# Redesigning a minibinder for an N-acetylmuramoyl-L-alanine amidase

The target was an N-acetylmuramoyl-L-alanine amidase from Hyphomicrobiaceae.

Target sequence: MKLRERVRQAAEQNADLFVSIHHDSVNDRYVTWPKKDGPLKGPVSYAFCGFSMFVSRDNPQFDASVRFAEAVATRFKKAGFTQTLHHGEPIKGENREILRWDLGLYNAPFAVVKAATMPSVLLELGVLVHPDEEKMLDDPDVRKRKAEAILAAMVAWCGAG

Starting binder: MAKFKFTEEQKKSLKEEIEDVIKRDFKKYRERLREARNDDDEDSLPNPWPRDDDGHNVVVRRR

All structures and binding effects described here were computed, with nothing measured in a laboratory.

## L45M, W49T and N57I

In the starting binder, loop residues L45 and W49 lay against target W33 and E124, respectively, and strand residue N57 against target F18. The mutant's predicted grip neither tightened nor loosened, so the starting design remained the running best.

M45 moved to target P43, T49 made only glancing contact, and I57 formed a backbone hydrogen bond with target V19. Losses at the binder's N-terminus may have offset the gains.

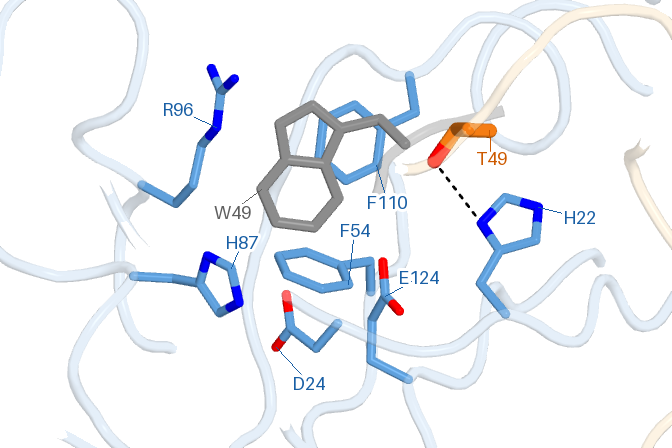
W49T near target H22 and E124, with the old side chain in gray, the new one in orange and target residues in blue. These views use one predicted model apiece and draw its polar contacts as dashes; the text counts only contacts that most of the models share.

## D25P and R62H

The binder's helical D25 hydrogen-bonded to target H23, and the backbone of its tail residue R62 to target D16. With these replacements in place, the binder was predicted to underperform the running best.

H62 added contact with target D16, but P25 lost the bonds to target H23. Proline lacks the backbone NH that a helix relies on, making it the likelier culprit.

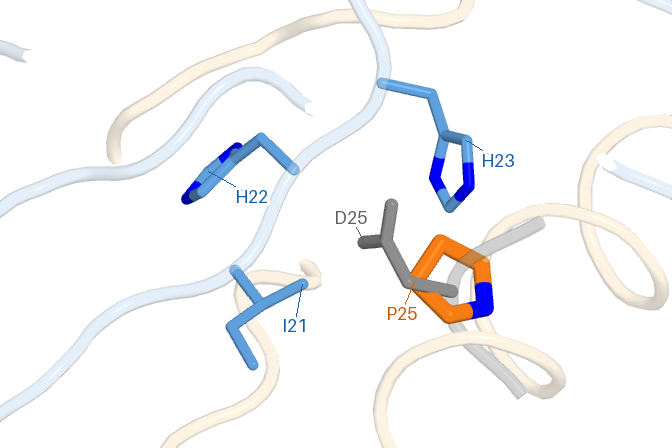
D25P beside target I21, H22 and H23.

## I22V and L45Q

Binder I22 reached from the helix to target I21, L125, R143 and A147, while L45 touched target W33. Following the replacements, the modelled complex was about equally stable, and neither was kept.

V22 gave up only target A147, and Q45 still met target W33. Trimming a methyl group apparently left enough packing intact.

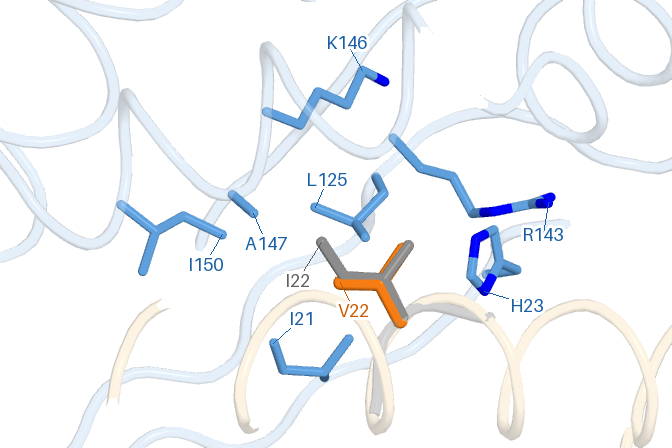
I22V among target I21, L125, R143 and A147.

## N57L and V60F

On the binder's strand, N57 touched target F18, while V60 paired its backbone with target D16 and L17 and rested on L17 and M154. The mutant's computed grip was essentially unchanged, and the running best stood.

F60 lost that pairing and moved to target Q13, N14 and A15. L57 gained a backbone bond to target V19, suggesting that the strand compensated by rearranging.

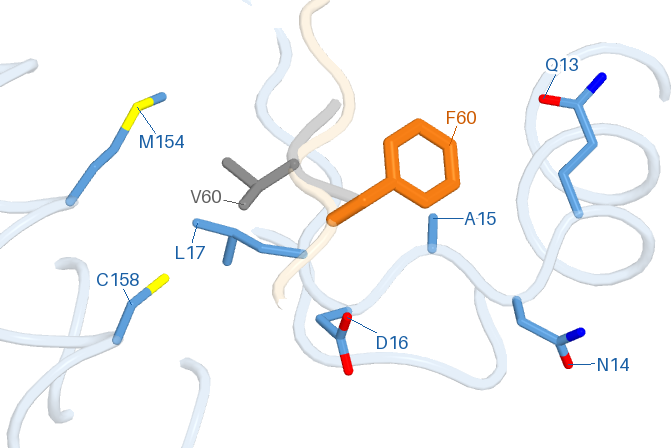
V60F with target Q13, A15, L17 and M154.

## F6L and P48R

F6, in the binder's N-terminal loop, leaned on target V155 and C158, and loop residue P48 grazed target S25. With F6L and P48R in place, the binder was predicted to outbind the running best, and both were carried forward.

L6 kept the old contacts and added target M154, while R48 brushed a stretch including target D24 and D28. Leucine may have fitted the nonpolar patch better, or arginine may have suited its acidic neighbours; their effects were not separated.

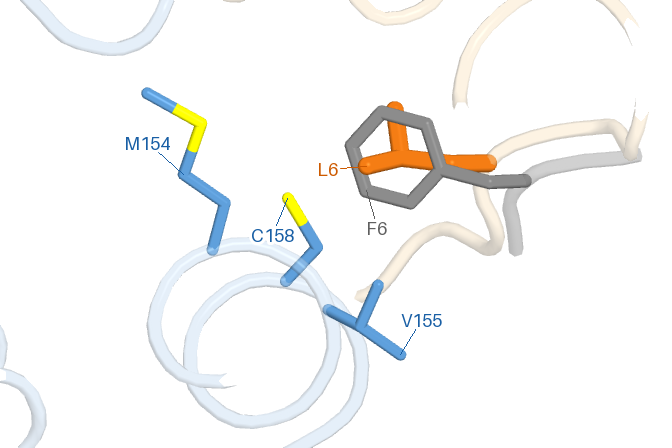
F6L against target M154, V155 and C158.

## L33Y, R37L and V60Y

Late in the binder's helix, L33 touched target L128 and V129, and R37 skimmed target W33. Binder V60 sat on target L17 and M154. Following these replacements, the predicted complex was less stable, and the mutant was dropped.

Y33 and L37 both gained contacts. Y60 kept its backbone pairing but traded target M154 for C158, and the binder's N-terminus lost contacts, perhaps crowded by the tyrosine.

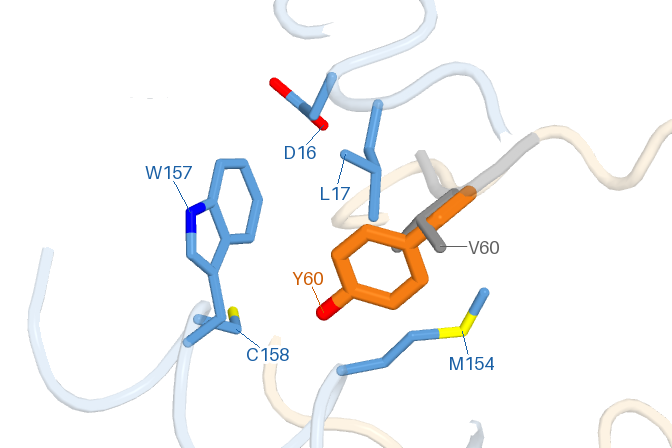
V60Y near target L17, M154 and C158.

## L33F, A36L and R61S

Binder L33 covered target L128 and V129, nearby A36 met target W33, and tail residue R61 lay along target Q13 to A15. The mutant's predicted grip was neither firmer nor weaker, so it was set aside.

F33 kept the same partners, L36 added target P43, and S61 made only faint contact. Extra packing on the helix may have balanced the loss at the tail.

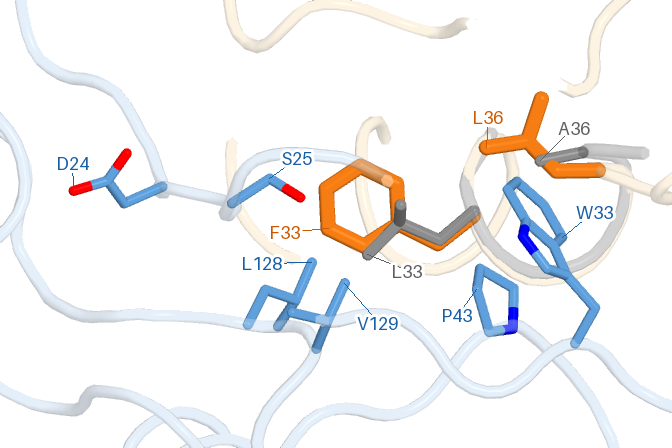
L33F and A36L with target W33, P43, L128 and V129.

## D52E and G55A

Just before the binder's strand, D52 touched target L3 and hydrogen-bonded to target A111, while the G55 backbone bonded to target R6. With both replacements, the binder appeared in the prediction to match the running best, which stayed.

Neither new residue kept its hydrogen bond, suggesting that these loop contacts contributed little.

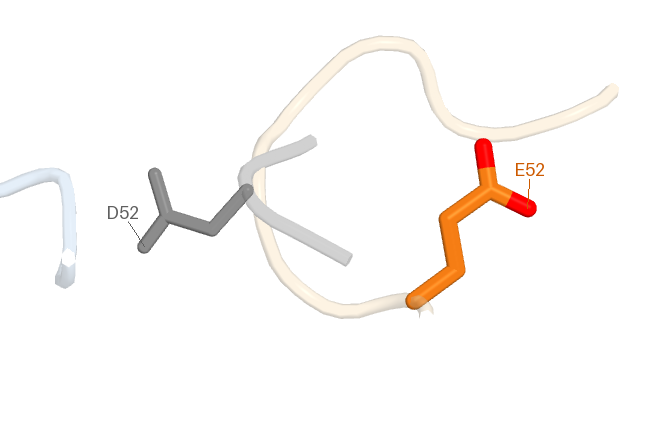
D52E, with the old binder overlaid on the new pose and no target residue near enough to draw.

## L6R and R51F

Binder L6 nestled against target M154, V155 and C158, and the backbone of loop residue R51 bonded to target H22. Following L6R and R51F, the modelled complex lost stability, and both were discarded.

The binder's new R6 found no lasting partner, F51 lost the bond, and binder F4 no longer paired with target C158. A charge facing a nonpolar patch plausibly unsettled the N-terminus, though R51F may have shared the blame.

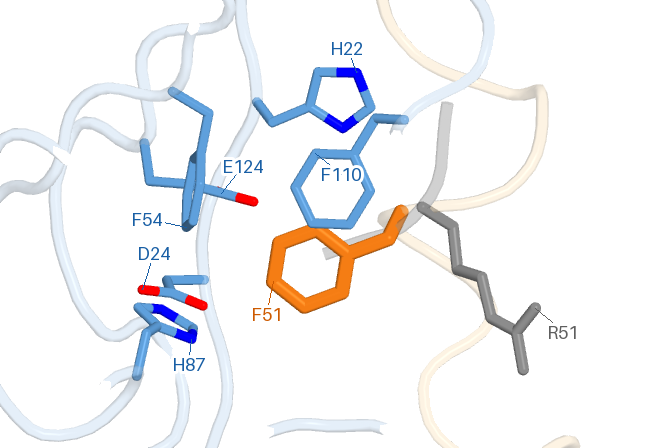
R51F near target H22, H87 and F110.

## K23P, D25P and F26S

Midway along the binder's helix, K23 touched target R143, D25 bonded to target H23, and F26 sat among target H23, L128, E134, L137 and D138. The mutant's predicted grip loosened, and it was not kept.

The binder shifted on the target: P23 moved to target I21 through H23, P25 took over much of the phenylalanine's site, and S26 had no stable contact. Prolines probably distorted the helix just as it lost an aromatic anchor.

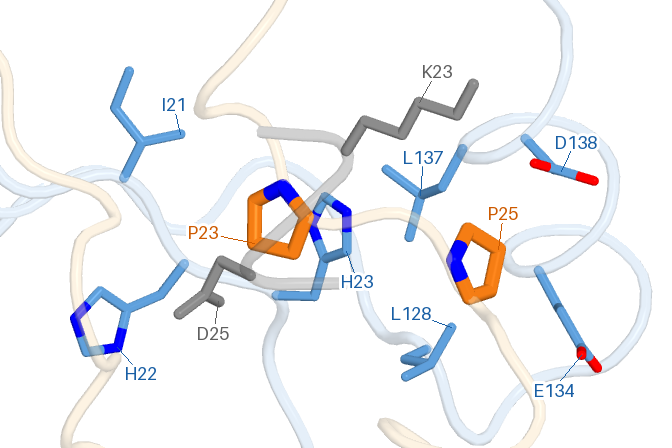
D25P and K23P near target H23, L128 and L137, with the old binder overlaid on the new pose.

## L6F and L33P

Binder L6, which touched target M154, V155 and C158, reverted to phenylalanine, while proline replaced L33 opposite target L128 and V129. With these in place, the binder was predicted to fall short of the running best, which was retained.

F6 lost target M154, and P33 made no sustained contact. Both the reversion and another proline in the helix could have contributed.

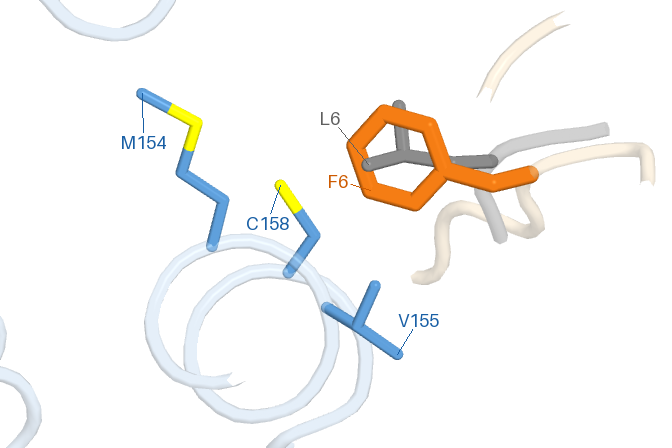
L6F beside target M154, V155 and C158.

## K23E and P50E

Binder K23 lay against the similarly positive target R143, and loop residue P50 against target F110. Following the replacements, the computed complex was about as stable as before, and neither was adopted.

E23 formed a salt bridge with target R143, while E50 left target F110. The bridge may have been worth little, or been cancelled by the lost packing.

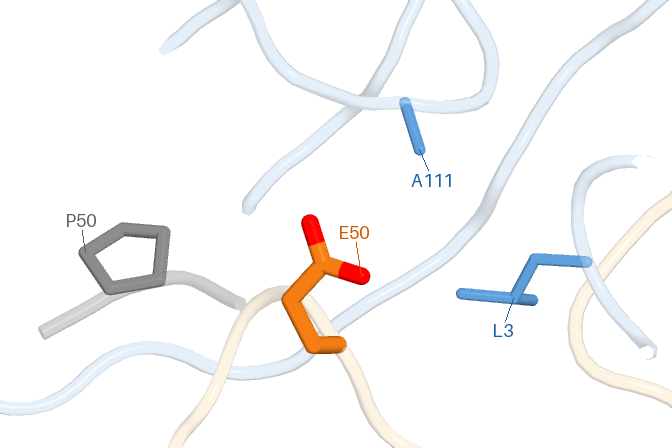
P50E near target L3 and A111, with the old binder overlaid on the new pose.

## K15L, N38D and D52K

The binder's helical K15 formed a salt bridge with target E148. In its loop, N38 touched target W33, and D52 met target L3 and A111. The mutant's predicted grip held about level, leaving the running best in place.

L15 lay against target A147, E148 and L151, D38 bridged to target K35, and K52 lost the hydrogen bond to target A111. These trades seemed to even out.

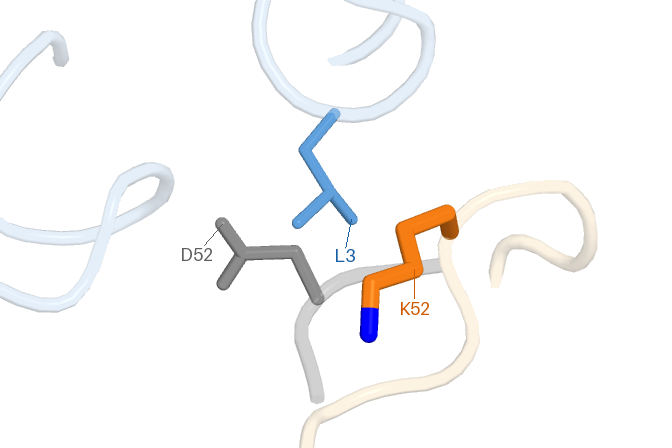
D52K near target L3, with the old binder overlaid on the new pose.

## L14D and P50H

Binder L14 pressed from the helix onto target L151 and M154, and P50 touched target F110. With L14D and P50H in place, the binder was expected to underperform the running best, and both were dropped.

D14 only grazed target L151, and H50 had no regular partner. Since an earlier mutant had tolerated losing P50, placing aspartate against a greasy surface was the likelier cause.

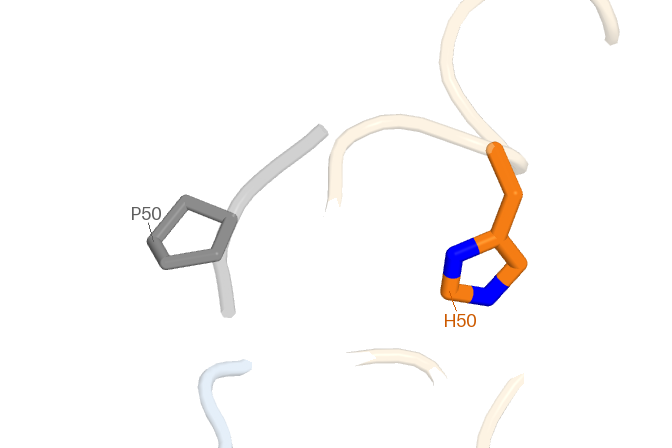
P50H, with the old binder overlaid on the new pose and no target residue within drawing range.

## D25S and W49L

Binder D25 hydrogen-bonded to target H23, while W49 now lay against target H87 and E94. Following the replacements, the complex's predicted stability was much the same, and the running best stood.

S25 still bonded to target H23 and also reached the backbone of target I21, which probably preserved the aspartate's role. L49 had no persistent contact, suggesting that the tryptophan was dispensable.

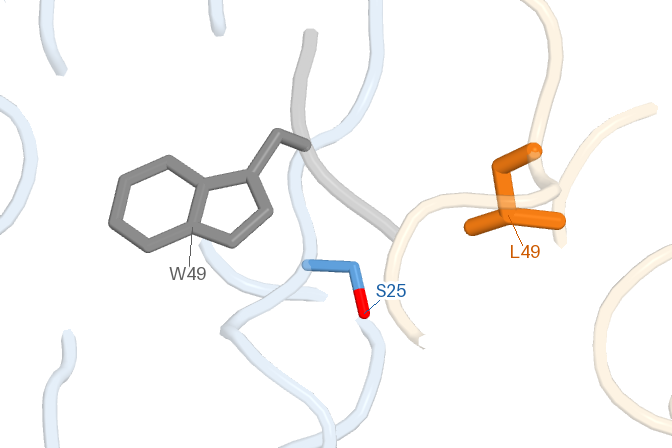
W49L near target S25, with the old binder overlaid on the new pose.

## K23W, D25T and V59Y

Binder K23 touched target R143, D25 bonded to target H23, and strand residue V59 rested on target A15 and F18. The mutant's modelled grip neither tightened nor loosened, and it went no further.

W23 stayed on target R143, T25 kept a bond to target H23, and Y59 added target A10. Each seemed to do roughly its predecessor's job.

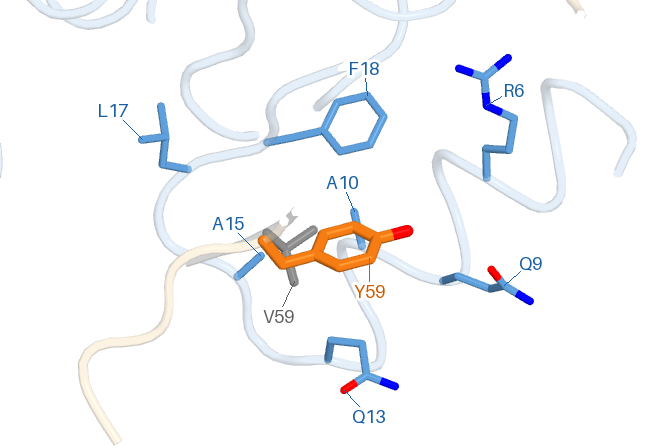
V59Y with target A10, A15 and F18.

## I18F, S44E and W49L

The binder's helical I18 sat on target A147, I150, L151 and M154. In its loop, S44 had no consistent partner, and W49 met target H87 and E94. With these replacements in place, the binder was predicted to outbind the running best, and it took over that role.

Binder F18 gave up target L151 but reached target V19 and I21, spanning the target's helix and strand. E44 remained free. L49 settled against target V31, P43 and V129, with a backbone bond to target D28.

The larger ring may have filled the hydrophobic groove better, and the rearranged loop may have helped. W49L had brought no gain alongside D25S, so any benefit from it probably depended on context.

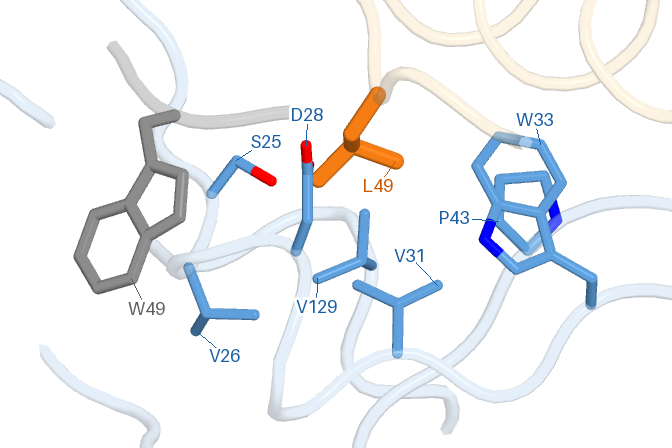
W49L among target D28, V31, P43 and V129, with the old binder overlaid on the new pose.

## M1W, H56V and V60K

The binder's terminal M1 touched target W157. Along its strand, H56 made backbone pairing with target I21, and V60 with target D16 and L17. Following these replacements, the predicted complex was far less stable, and the mutant was rejected.

Pairing vanished at both positions: V56 lay against target R6 and F18, and K60 against target Q13. W1 moved to target G161. Lysine's poor match to the nonpolar site may have pulled the strand out of place, though no replacement was tested alone.

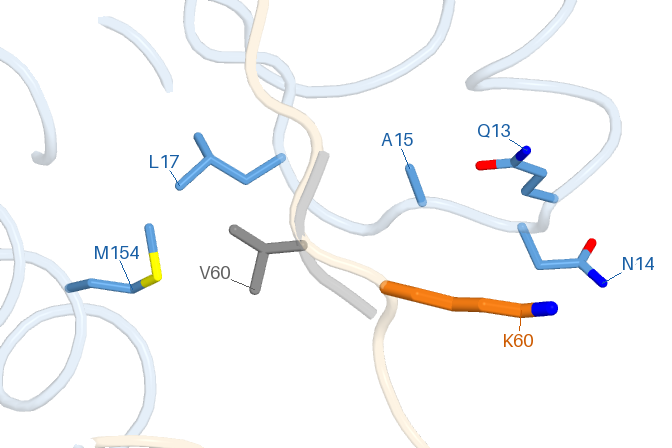
V60K with target Q13, L17 and M154.

## What this target wants from a binder

The best design overall carried F6L, I18F, S44E, P48R and W49L, and its interface was predicted with confidence.

Final binder: MAKFKLTEEQKKSLKEEFEDVIKRDFKKYRERLREARNDDDEDELPNRLPRDDDGHNVVVRRR

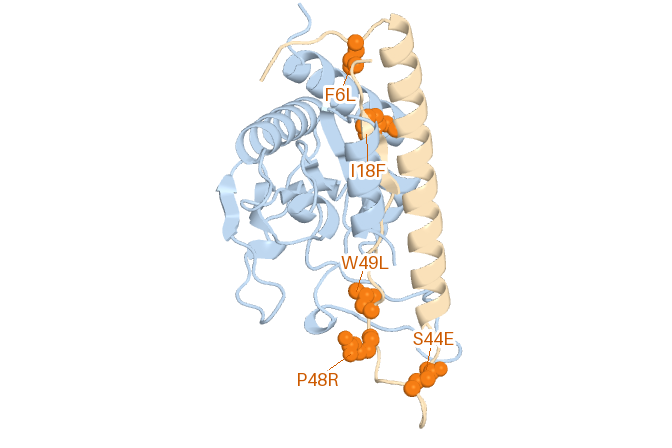
The final complex, with the target in pale blue, the binder in pale orange and side chains changed from the start as orange spheres.

The predictions favored nonpolar binder side chains facing the target surface around I21, I150, M154 and C158. Leucine at binder position 6 and phenylalanine at 18 each belonged to an improved mutant, and 22 accepted isoleucine or valine. Farther along the helix, the models favored a hydrogen-bonding residue at 25 (aspartate, serine or threonine) for target H23, the original phenylalanine at 26, and leucine or phenylalanine at 33 for target L128 and V129.

They also favored backbone pairing between binder residues 56 to 60 and target D16 to I21. Valine suited binder position 60, although phenylalanine was tolerated alongside N57L. The binder's long loop was more forgiving, as was position 23, which accepted either charge.

The things to avoid, judging from mutants with several replacements and weaker predicted binding, were prolines in the binder's helix, charges at its positions 6, 14 and 60, and changes that unpaired both ends of its strand.